# Fitting a nanobody to an acidic strand of a Pcc1-like subunit

An exposed β-strand bordered by carboxylates poses a mixed chemical problem: a binder must pair with its backbone, cover nonpolar side chains and accommodate negative charges that are costly to take out of water. Here that site belongs to the Pcc1-like subunit of the KEOPS complex from Halobacteria.

Target sequence: MNADTLQTELEEAGELMVTVEEIDEPLELHLHDAEIGSETITLELADGELVFDLDSVVGYWKHLHSLEDYGL

Starting nanobody: QVQLVETGGGLVQPGGSLRLSCTASGFTFADSFMNWVRQAPGKGLEWLSGIIADGKVRYYADSVKGRFTISRDNAKNTLYLQMNSLQPDDTAVYFCARSPSITIPHEMDYWGQGTQVTVSS

Predicted complex (target, then binder):
């Protein structure tokens, strides 16, 4: 996954949903709790920290709430 | 026969570093989620870190984030814990353990016998 793309989308929306290899549930990235590096993403959680490789990210999407947000 | 054997413990001064190893046999290590857990004298078990089967996702408790690094070498059936900036409160027996899934709370089905780490001036 491209780090610049994820960073841009995260900055625009303030939050981003990602899917990660071998993790069944989507993860929420929040602008203040996620650090997107050149090779890894670090996500701060309430009780710890999750670090995953960028190439483990298989998809992402924004929380969109209206047809206008989807371009409809 | 499942075996997990920790090595690399010892006595170290505050601010020092140690690298723990855990060699696995008797199961498919490359398909397993692995963890480090410690027990300080007179205390309960404290989960420290976990890693998924291919090593691409890693978890750290707040007490060790930024200081400890979990890694694995599936070709050698070995789990590692690099421990930096050690303090007296890190004194404990350190265990590697296998979990059936990445969940909170962690449930470990196989445990090593542990290795002693002592941080003292």
């Amino acid at each position: 996954m491209n780090a610049d793309t994820l960073q841009t989308e995260l900055e625009e929306a303030g939050e981003l949903m990602v899917t990660v290899e071998e993790i069944d549930e989507p993860l929420e990235l929040h602008l203040h709790d996620a650090e997107i590096g050149s090779e890894t993403i670090t996500l701060e959680l309430a009780d710890g920290e999750l670090v995953f490789d960028l190439d483990s990210v298989v998809g992402y999407w924004k929380h969109l709430h209206s047809l206008e947000d989807y371009g409809l | 026969q499942v075996q997990l054997v920790e090595t690399g413990g010892g006595l170290v001064q505050p601010g020092g570093s140690l690298r723990l190893s855990c060699t696995a046999s008797g199961f498919t290590f490359a398909d397993s989620f692995m963890n480090w857990v410690r027990q300080a004298p007179g205390k309960g078990l404290e989960w420290l870190s976990g890693i998924i089967a291919d090593g691409k996702v890693r978890y750290y408790a707040d007490s060790v984030k930024g200081r400890f690094t979990i890694s694995r070498d599936n070709a050698k059936n070995t789990l590692y814990l690099q421990m930096n900036s050690l303090q007296p409160d890190d004194t404990a027996v350190y265990f590697c353990a296998r979990s059936p899934s990445i969940t909170i709370p962690h449930e470990m089905d196989y445990w090593g016998q542990g290795t002693q780490v002592t941080v003292s001036s």

All structures and binding effects described here are computed, and none has been measured. Numbering runs sequentially along each chain, without an antibody scheme. Each variant is built on and compared with the incumbent, the best design so far.

## p.Val57Lys + p.Arg58His

In the binder's CDR2, Val57 rests against target Leu50 and Phe52, while Arg58 pairs backbones with target Val51 and forms a salt bridge to target Asp53. The mutations are expected to reduce affinity sharply. No reliable complex emerges; a charge among nonpolar residues and a lost bridge are both plausible causes.

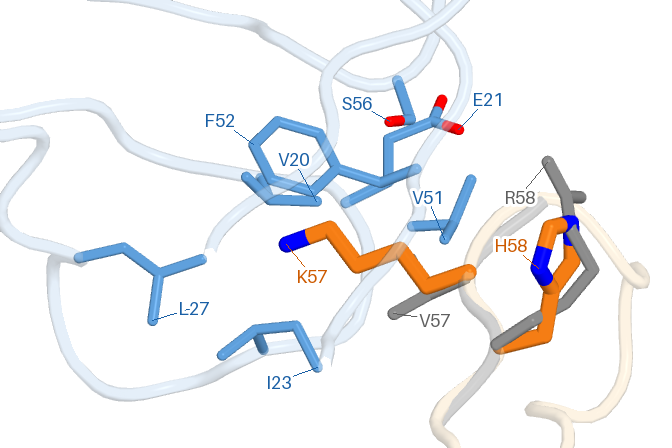
p.Val57Lys + p.Arg58His overlaid on the incumbent's pose, with old side chains gray, new ones orange and target residues, including Val51 and Phe52, blue. The close-ups each come from a single predicted structure, whose polar contacts are dashed; the description keeps to bonds found in a majority of the models.

## p.Arg58His + p.Ile102Trp

Binder Arg58 bridges to target Asp53, and Ile102 in CDR3 grazes target Ile23. Replacing both is expected to reduce affinity. The binder's placement is uncertain, and the two effects cannot be separated.

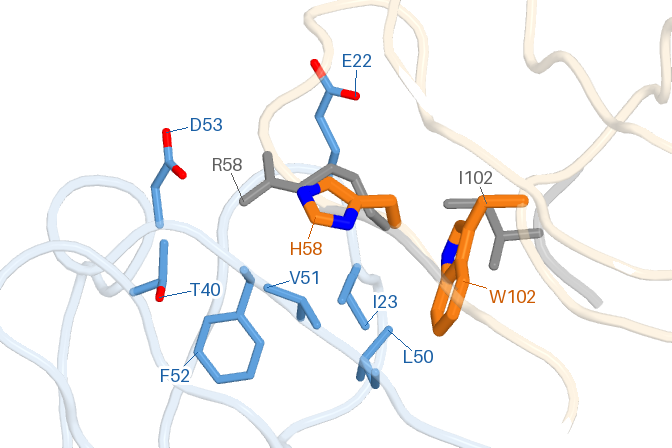
p.Arg58His + p.Ile102Trp with target Ile23, Val51 and Asp53.

## p.Lys56Tyr

Binder Lys56 forms salt bridges with target Glu21 and Asp55 and pairs backbones with target Asp53. Tyrosine here is expected to reduce affinity. Its contacts are unresolved, but a neutral ring probably cannot replace an amine between two carboxylates.

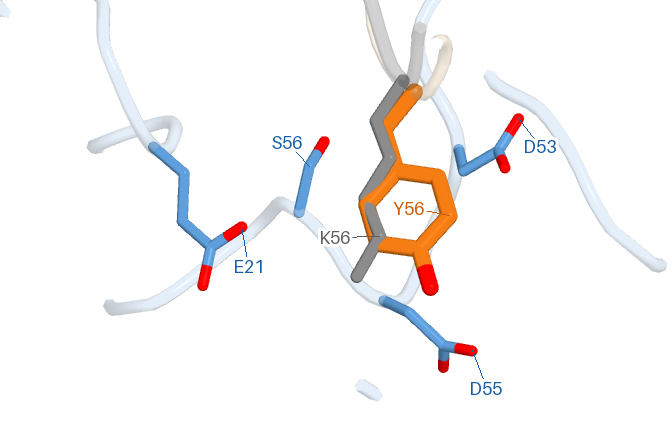
p.Lys56Tyr with target Glu21, Asp53 and Asp55.

## p.Asp54Trp + p.Val57Ser

Binder Asp54 sits near the like charges of target Glu21 and Glu22, and binder Val57 touches target Leu50 and Phe52. Predicted affinity is essentially unchanged, so the incumbent stays. Trp54 only brushes Glu22, and Ser57 keeps just Phe52. Relief from repulsion may offset poorer packing.

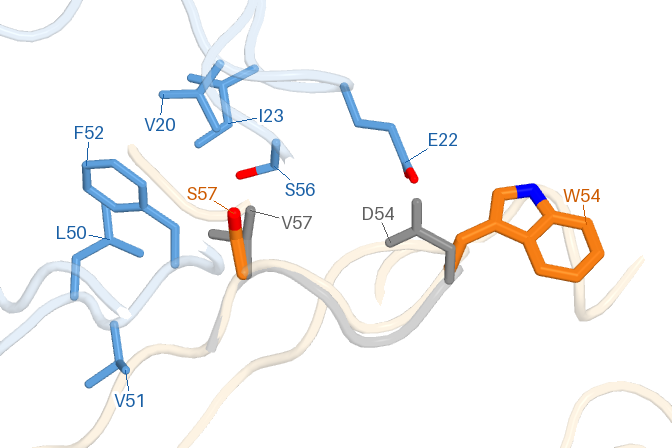
p.Asp54Trp + p.Val57Ser with target Glu22, Leu50 and Phe52.

## p.Phe33Tyr + p.Arg58Met

Phe33 in CDR1 lightly contacts target Glu22, while binder Arg58 pairs with target Asp53. This variant is expected to reduce affinity greatly. It has no dependable bound model, though methionine's lack of charge is a likely contributor.

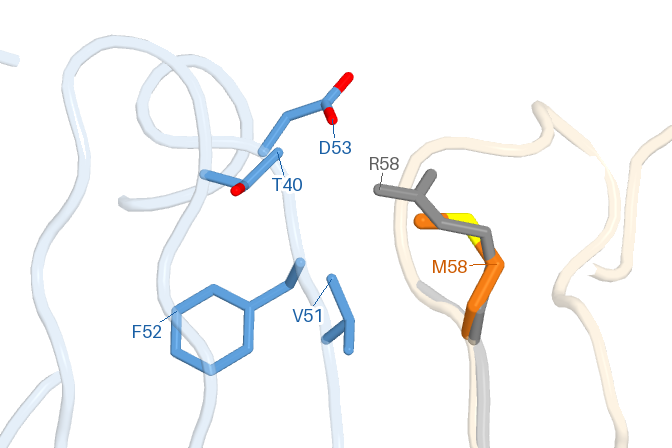
p.Arg58Met with target Val51 and Asp53.

## p.Asp54Asn + p.Arg58Asp

The binder loses an acid near target Glu21 and Glu22 and gains one in place of the arginine facing target Asp53. Together these changes are expected to reduce affinity severely. The geometry is uncertain, but repulsion from Asp53 could overwhelm any benefit of Asn54.

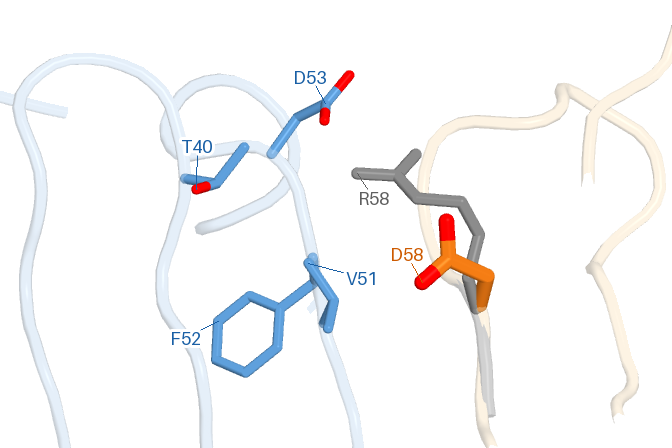
p.Arg58Asp overlaid on the incumbent's pose, with target Val51 and Asp53.

## p.Arg58Lys

Lysine replaces the binder arginine that bridges to target Asp53, keeping its charge. The swap is expected to reduce affinity by a wide margin, and no convincing pose results. Charge alone seems insufficient: arginine's longer reach and flat, hydrogen-bonding guanidinium group probably matter.

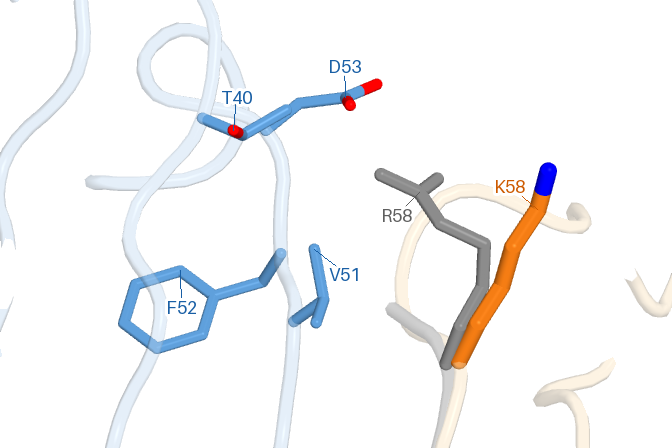
p.Arg58Lys with target Thr40, Val51 and Asp53.

## p.Arg58Gly + p.Ile104Pro

Binder Arg58 engages target Val51 and Asp53, whereas Ile104 in CDR3 has no lasting target contact. The pair of mutations is expected to reduce affinity steeply. The complex is poorly defined; glycine removes the bridging side chain, and either change could alter backbone shape.

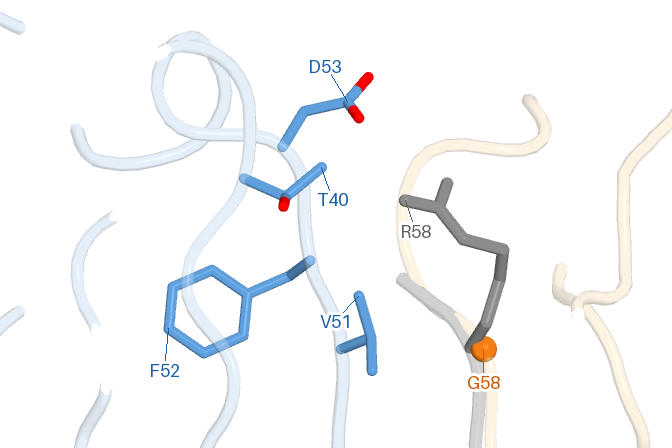
p.Arg58Gly with target Val51 and Asp53.

## p.Arg58Gln + p.Tyr59Asn

Neutral amides replace binder Arg58, the partner of target Asp53, and binder Tyr59, which lies against target Leu50. They are expected to reduce affinity markedly. No trustworthy pose is available, but losses of charge pairing and ring packing could both contribute.

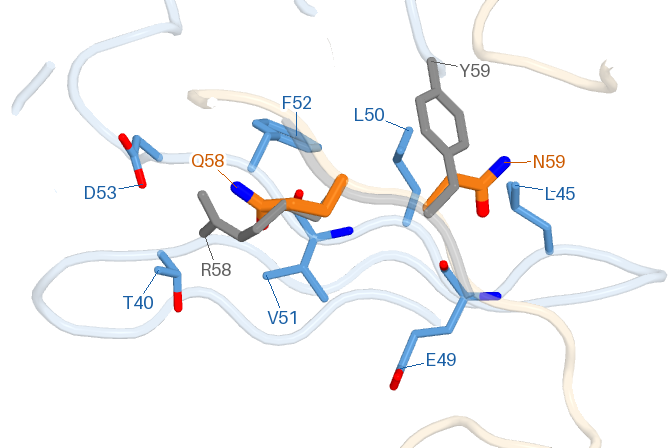
p.Arg58Gln + p.Tyr59Asn with target Leu50 and Asp53.

## p.Val57Trp + p.Tyr59Leu

Binder Val57 and Tyr59 both touch target Leu50, and the valine also meets target Phe52. This combination is expected to reduce affinity. Its contacts cannot be assigned, although two hydrophobic replacements suggest a problem of shape.

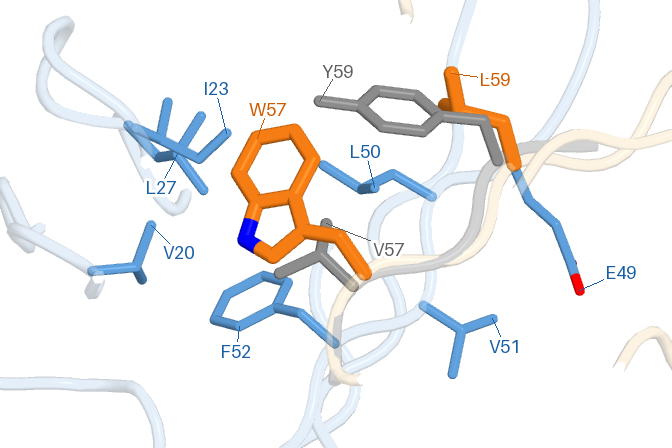
p.Val57Trp + p.Tyr59Leu with target Leu50 and Phe52.

## p.Ile52Ala + p.Thr103Glu

Ile52 in CDR2 leans on target Glu22, while Thr103 in CDR3 has no steady partner. The variant is expected to enhance affinity and becomes the incumbent. Ala52 still touches Glu22, Glu103 makes no persistent contact, and binder Val57 trades target Leu50 for Ile23. A smaller residue at 52 may let CDR2 settle differently, but neither mutation can be credited alone.

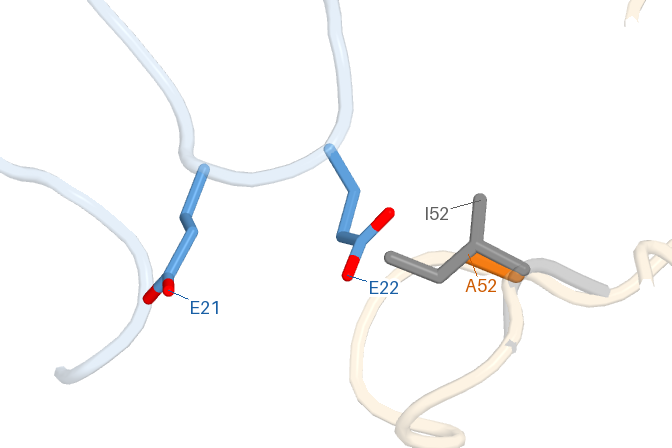
p.Ile52Ala with target Glu21 and Glu22.

## p.Asp54Ser

Binder Asp54 now presses against target Glu22, with target Glu21 nearby. Serine is expected to enhance affinity greatly and is carried forward. Ser54 hydrogen-bonds to Glu22 through both backbone and side chain, and the backbone of binder Ala53 joins in. Binder Lys56 also bridges to Glu21. The likely explanation is that a small hydrogen-bond donor replaces a repelling charge.

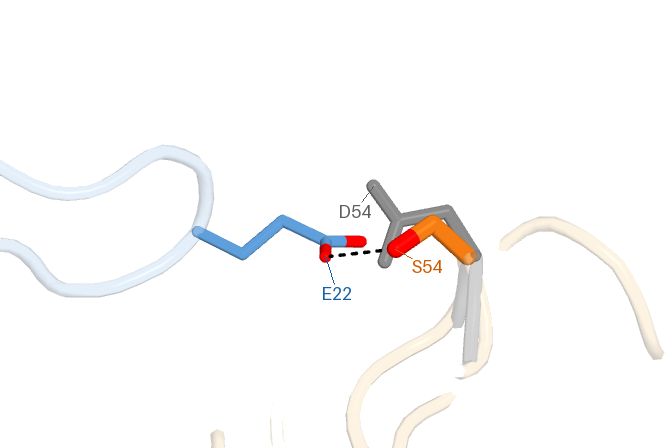
p.Asp54Ser with target Glu22.

## p.Val57Ile + p.Arg58Ile

Binder Val57 contacts target Ile23 and Phe52, next to the bridge from binder Arg58 to target Asp53. Two isoleucines are expected to reduce affinity. Ile57 adds contact with target Glu22, and Ile58 keeps the backbone pairing. The Asp53 bridge disappears, as does that from binder Lys56 to target Glu21, which probably outweighs the added packing.

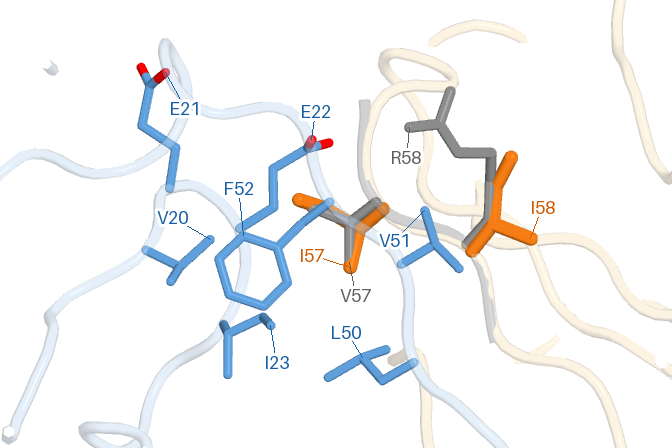
p.Val57Ile + p.Arg58Ile with target Glu22, Ile23, Val51 and Phe52.

## p.Ala52Tyr + p.Arg58Trp

Aromatic rings replace binder Ala52, beside target Glu22, and binder Arg58, opposite target Asp53. The result is expected to reduce affinity. Tyr52 reaches target Ile23, and Trp58 covers target Thr40 and Val51. That extra surface apparently fails to repay the lost bridges to target Asp53 and Glu21.

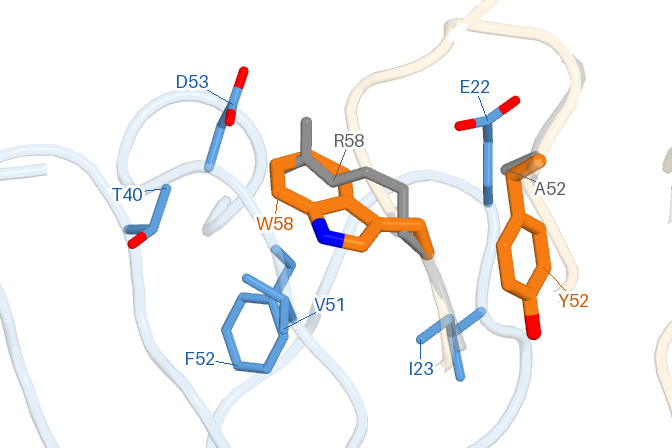
p.Ala52Tyr + p.Arg58Trp with target Ile23, Thr40 and Val51.

## p.Ala53Arg + p.Val57Tyr

The backbone of binder Ala53 bonds to target Glu22, and binder Val57 sits against target Ile23 and Phe52. These mutations are expected to leave affinity about the same and are not kept. Arg53 adds a salt bridge to Glu22, while Tyr57 extends to target Val20 and Leu50. Contacts lost by binder Ala52 and Tyr59 may cancel those gains.

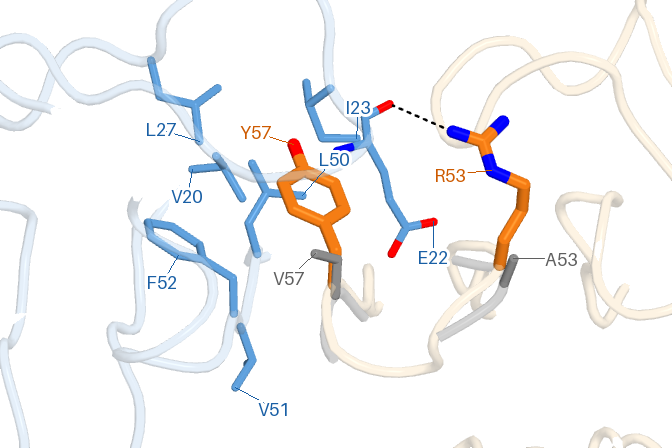
p.Ala53Arg + p.Val57Tyr with target Val20, Glu22 and Leu50.

## p.Arg58Gly

This mutation removes the binder side chain that bridges to target Asp53. It is expected to reduce affinity. Gly58 still pairs with target Val51, but the bridge is gone and binder Lys56 loses target Glu21. Backbone pairing thus appears to supply only part of this position's value.

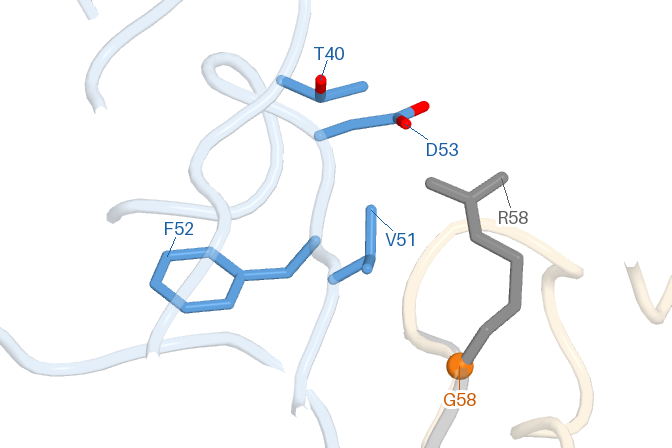
p.Arg58Gly with target Thr40, Val51 and Asp53.

## p.Pro105Arg

Pro105 in CDR3 has no consistent contact with the target. Arginine here is expected to enhance affinity and joins the incumbent. Arg105 forms a salt bridge with target Asp47, probably giving the binder an extra anchor outside CDR2.

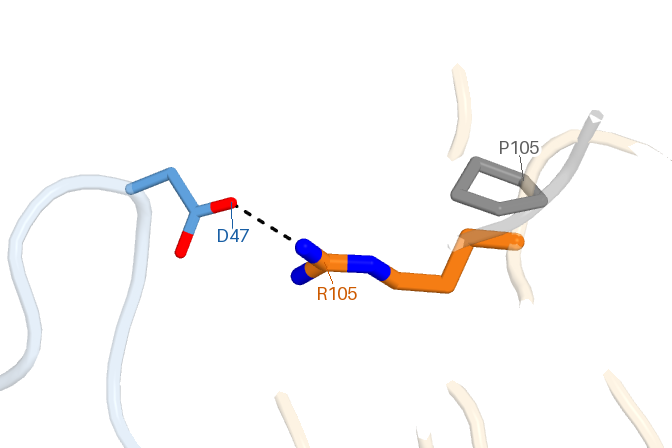
p.Pro105Arg with target Asp47.

## p.Tyr59His + p.Ile104Arg

Binder Tyr59 hydrogen-bonds to target Asp47 and touches target Leu45, Gly48, Glu49 and Leu50; binder Ile104 lacks a stable partner. The two mutations are expected to enhance affinity, and both are kept. His59 retains all those contacts except Leu45, and Arg104 finds no steady one. The contacts do not explain the gain, though added positive charge may suit the acidic surface.

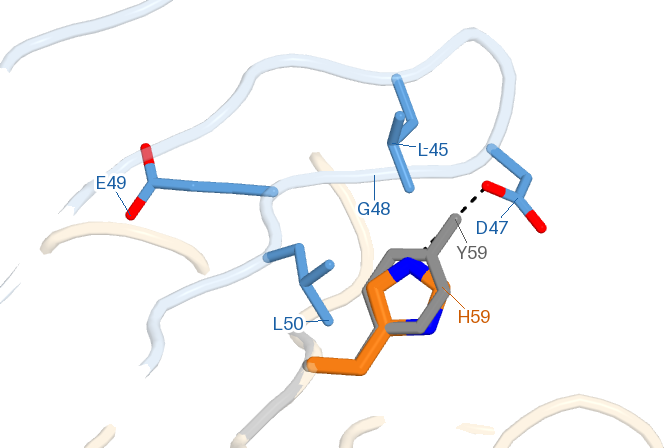
p.Tyr59His with target Leu45, Asp47 and Leu50.

## p.Lys56Ile + p.His59Glu

Binder Lys56 bridges to target Asp55, and binder His59 hydrogen-bonds to target Asp47. Changing both is expected to reduce affinity sharply, so the incumbent stands. No bound arrangement is clear, but removing a cation and placing an acid near Asp47 could each hurt.

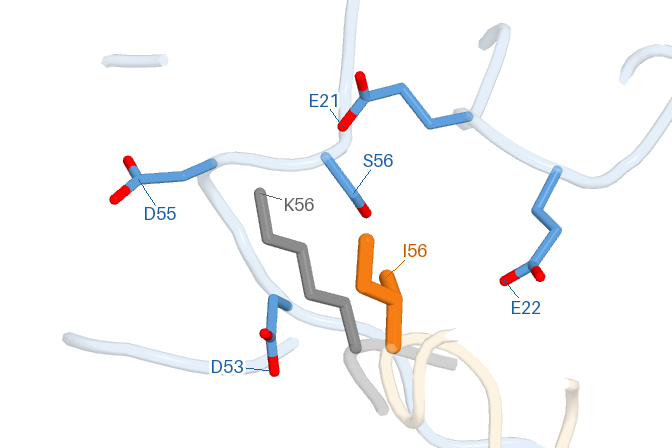
p.Lys56Ile with target Glu21, Asp53 and Asp55.

## The resulting design and what the target favors

The best design carries p.Ile52Ala + p.Asp54Ser + p.Tyr59His + p.Thr103Glu + p.Ile104Arg + p.Pro105Arg. Its interface is confidently modelled, and the set is expected to enhance affinity greatly over the start.

Final sequence: QVQLVETGGGLVQPGGSLRLSCTASGFTFADSFMNWVRQAPGKGLEWLSGIAASGKVRHYADSVKGRFTISRDNAKNTLYLQMNSLQPDDTAVYFCARSPSIERRHEMDYWGQGTQVTVSS

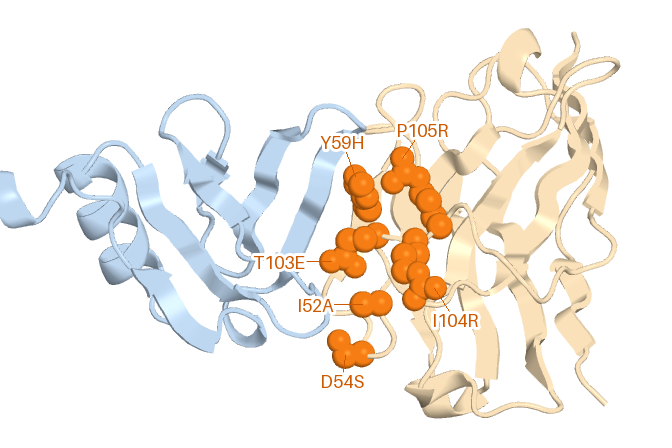
The final complex, with the target pale blue, the binder pale orange and side chains that differ from the start as orange spheres.

The predictions favor a binder that pairs with the target's strand, using the backbones of binder Lys56, Arg58 and Tyr60 against target Asp53, Val51 and Glu49. They also favor cations that reach specific acids: binder Lys56 for target Asp55, Arg105 for target Asp47 and especially Arg58 for target Asp53. Every variant replacing Arg58 has lower predicted affinity, even with lysine.

Near target Glu22, the preferred residue is a small, neutral donor, serine, at binder position 54. Valine suffices at 57 against target Ile23 and Phe52, and histidine or tyrosine at 59 combines packing with a hydrogen bond to target Asp47. Binder Ala52, His59, Glu103 and Arg104 are supported only as members of paired mutations.

The predictions argue against an acid at binder position 54 and, less directly, at 58 or 59. They also disfavor giving up the salt bridges at 56 and 58 for more hydrophobic surface.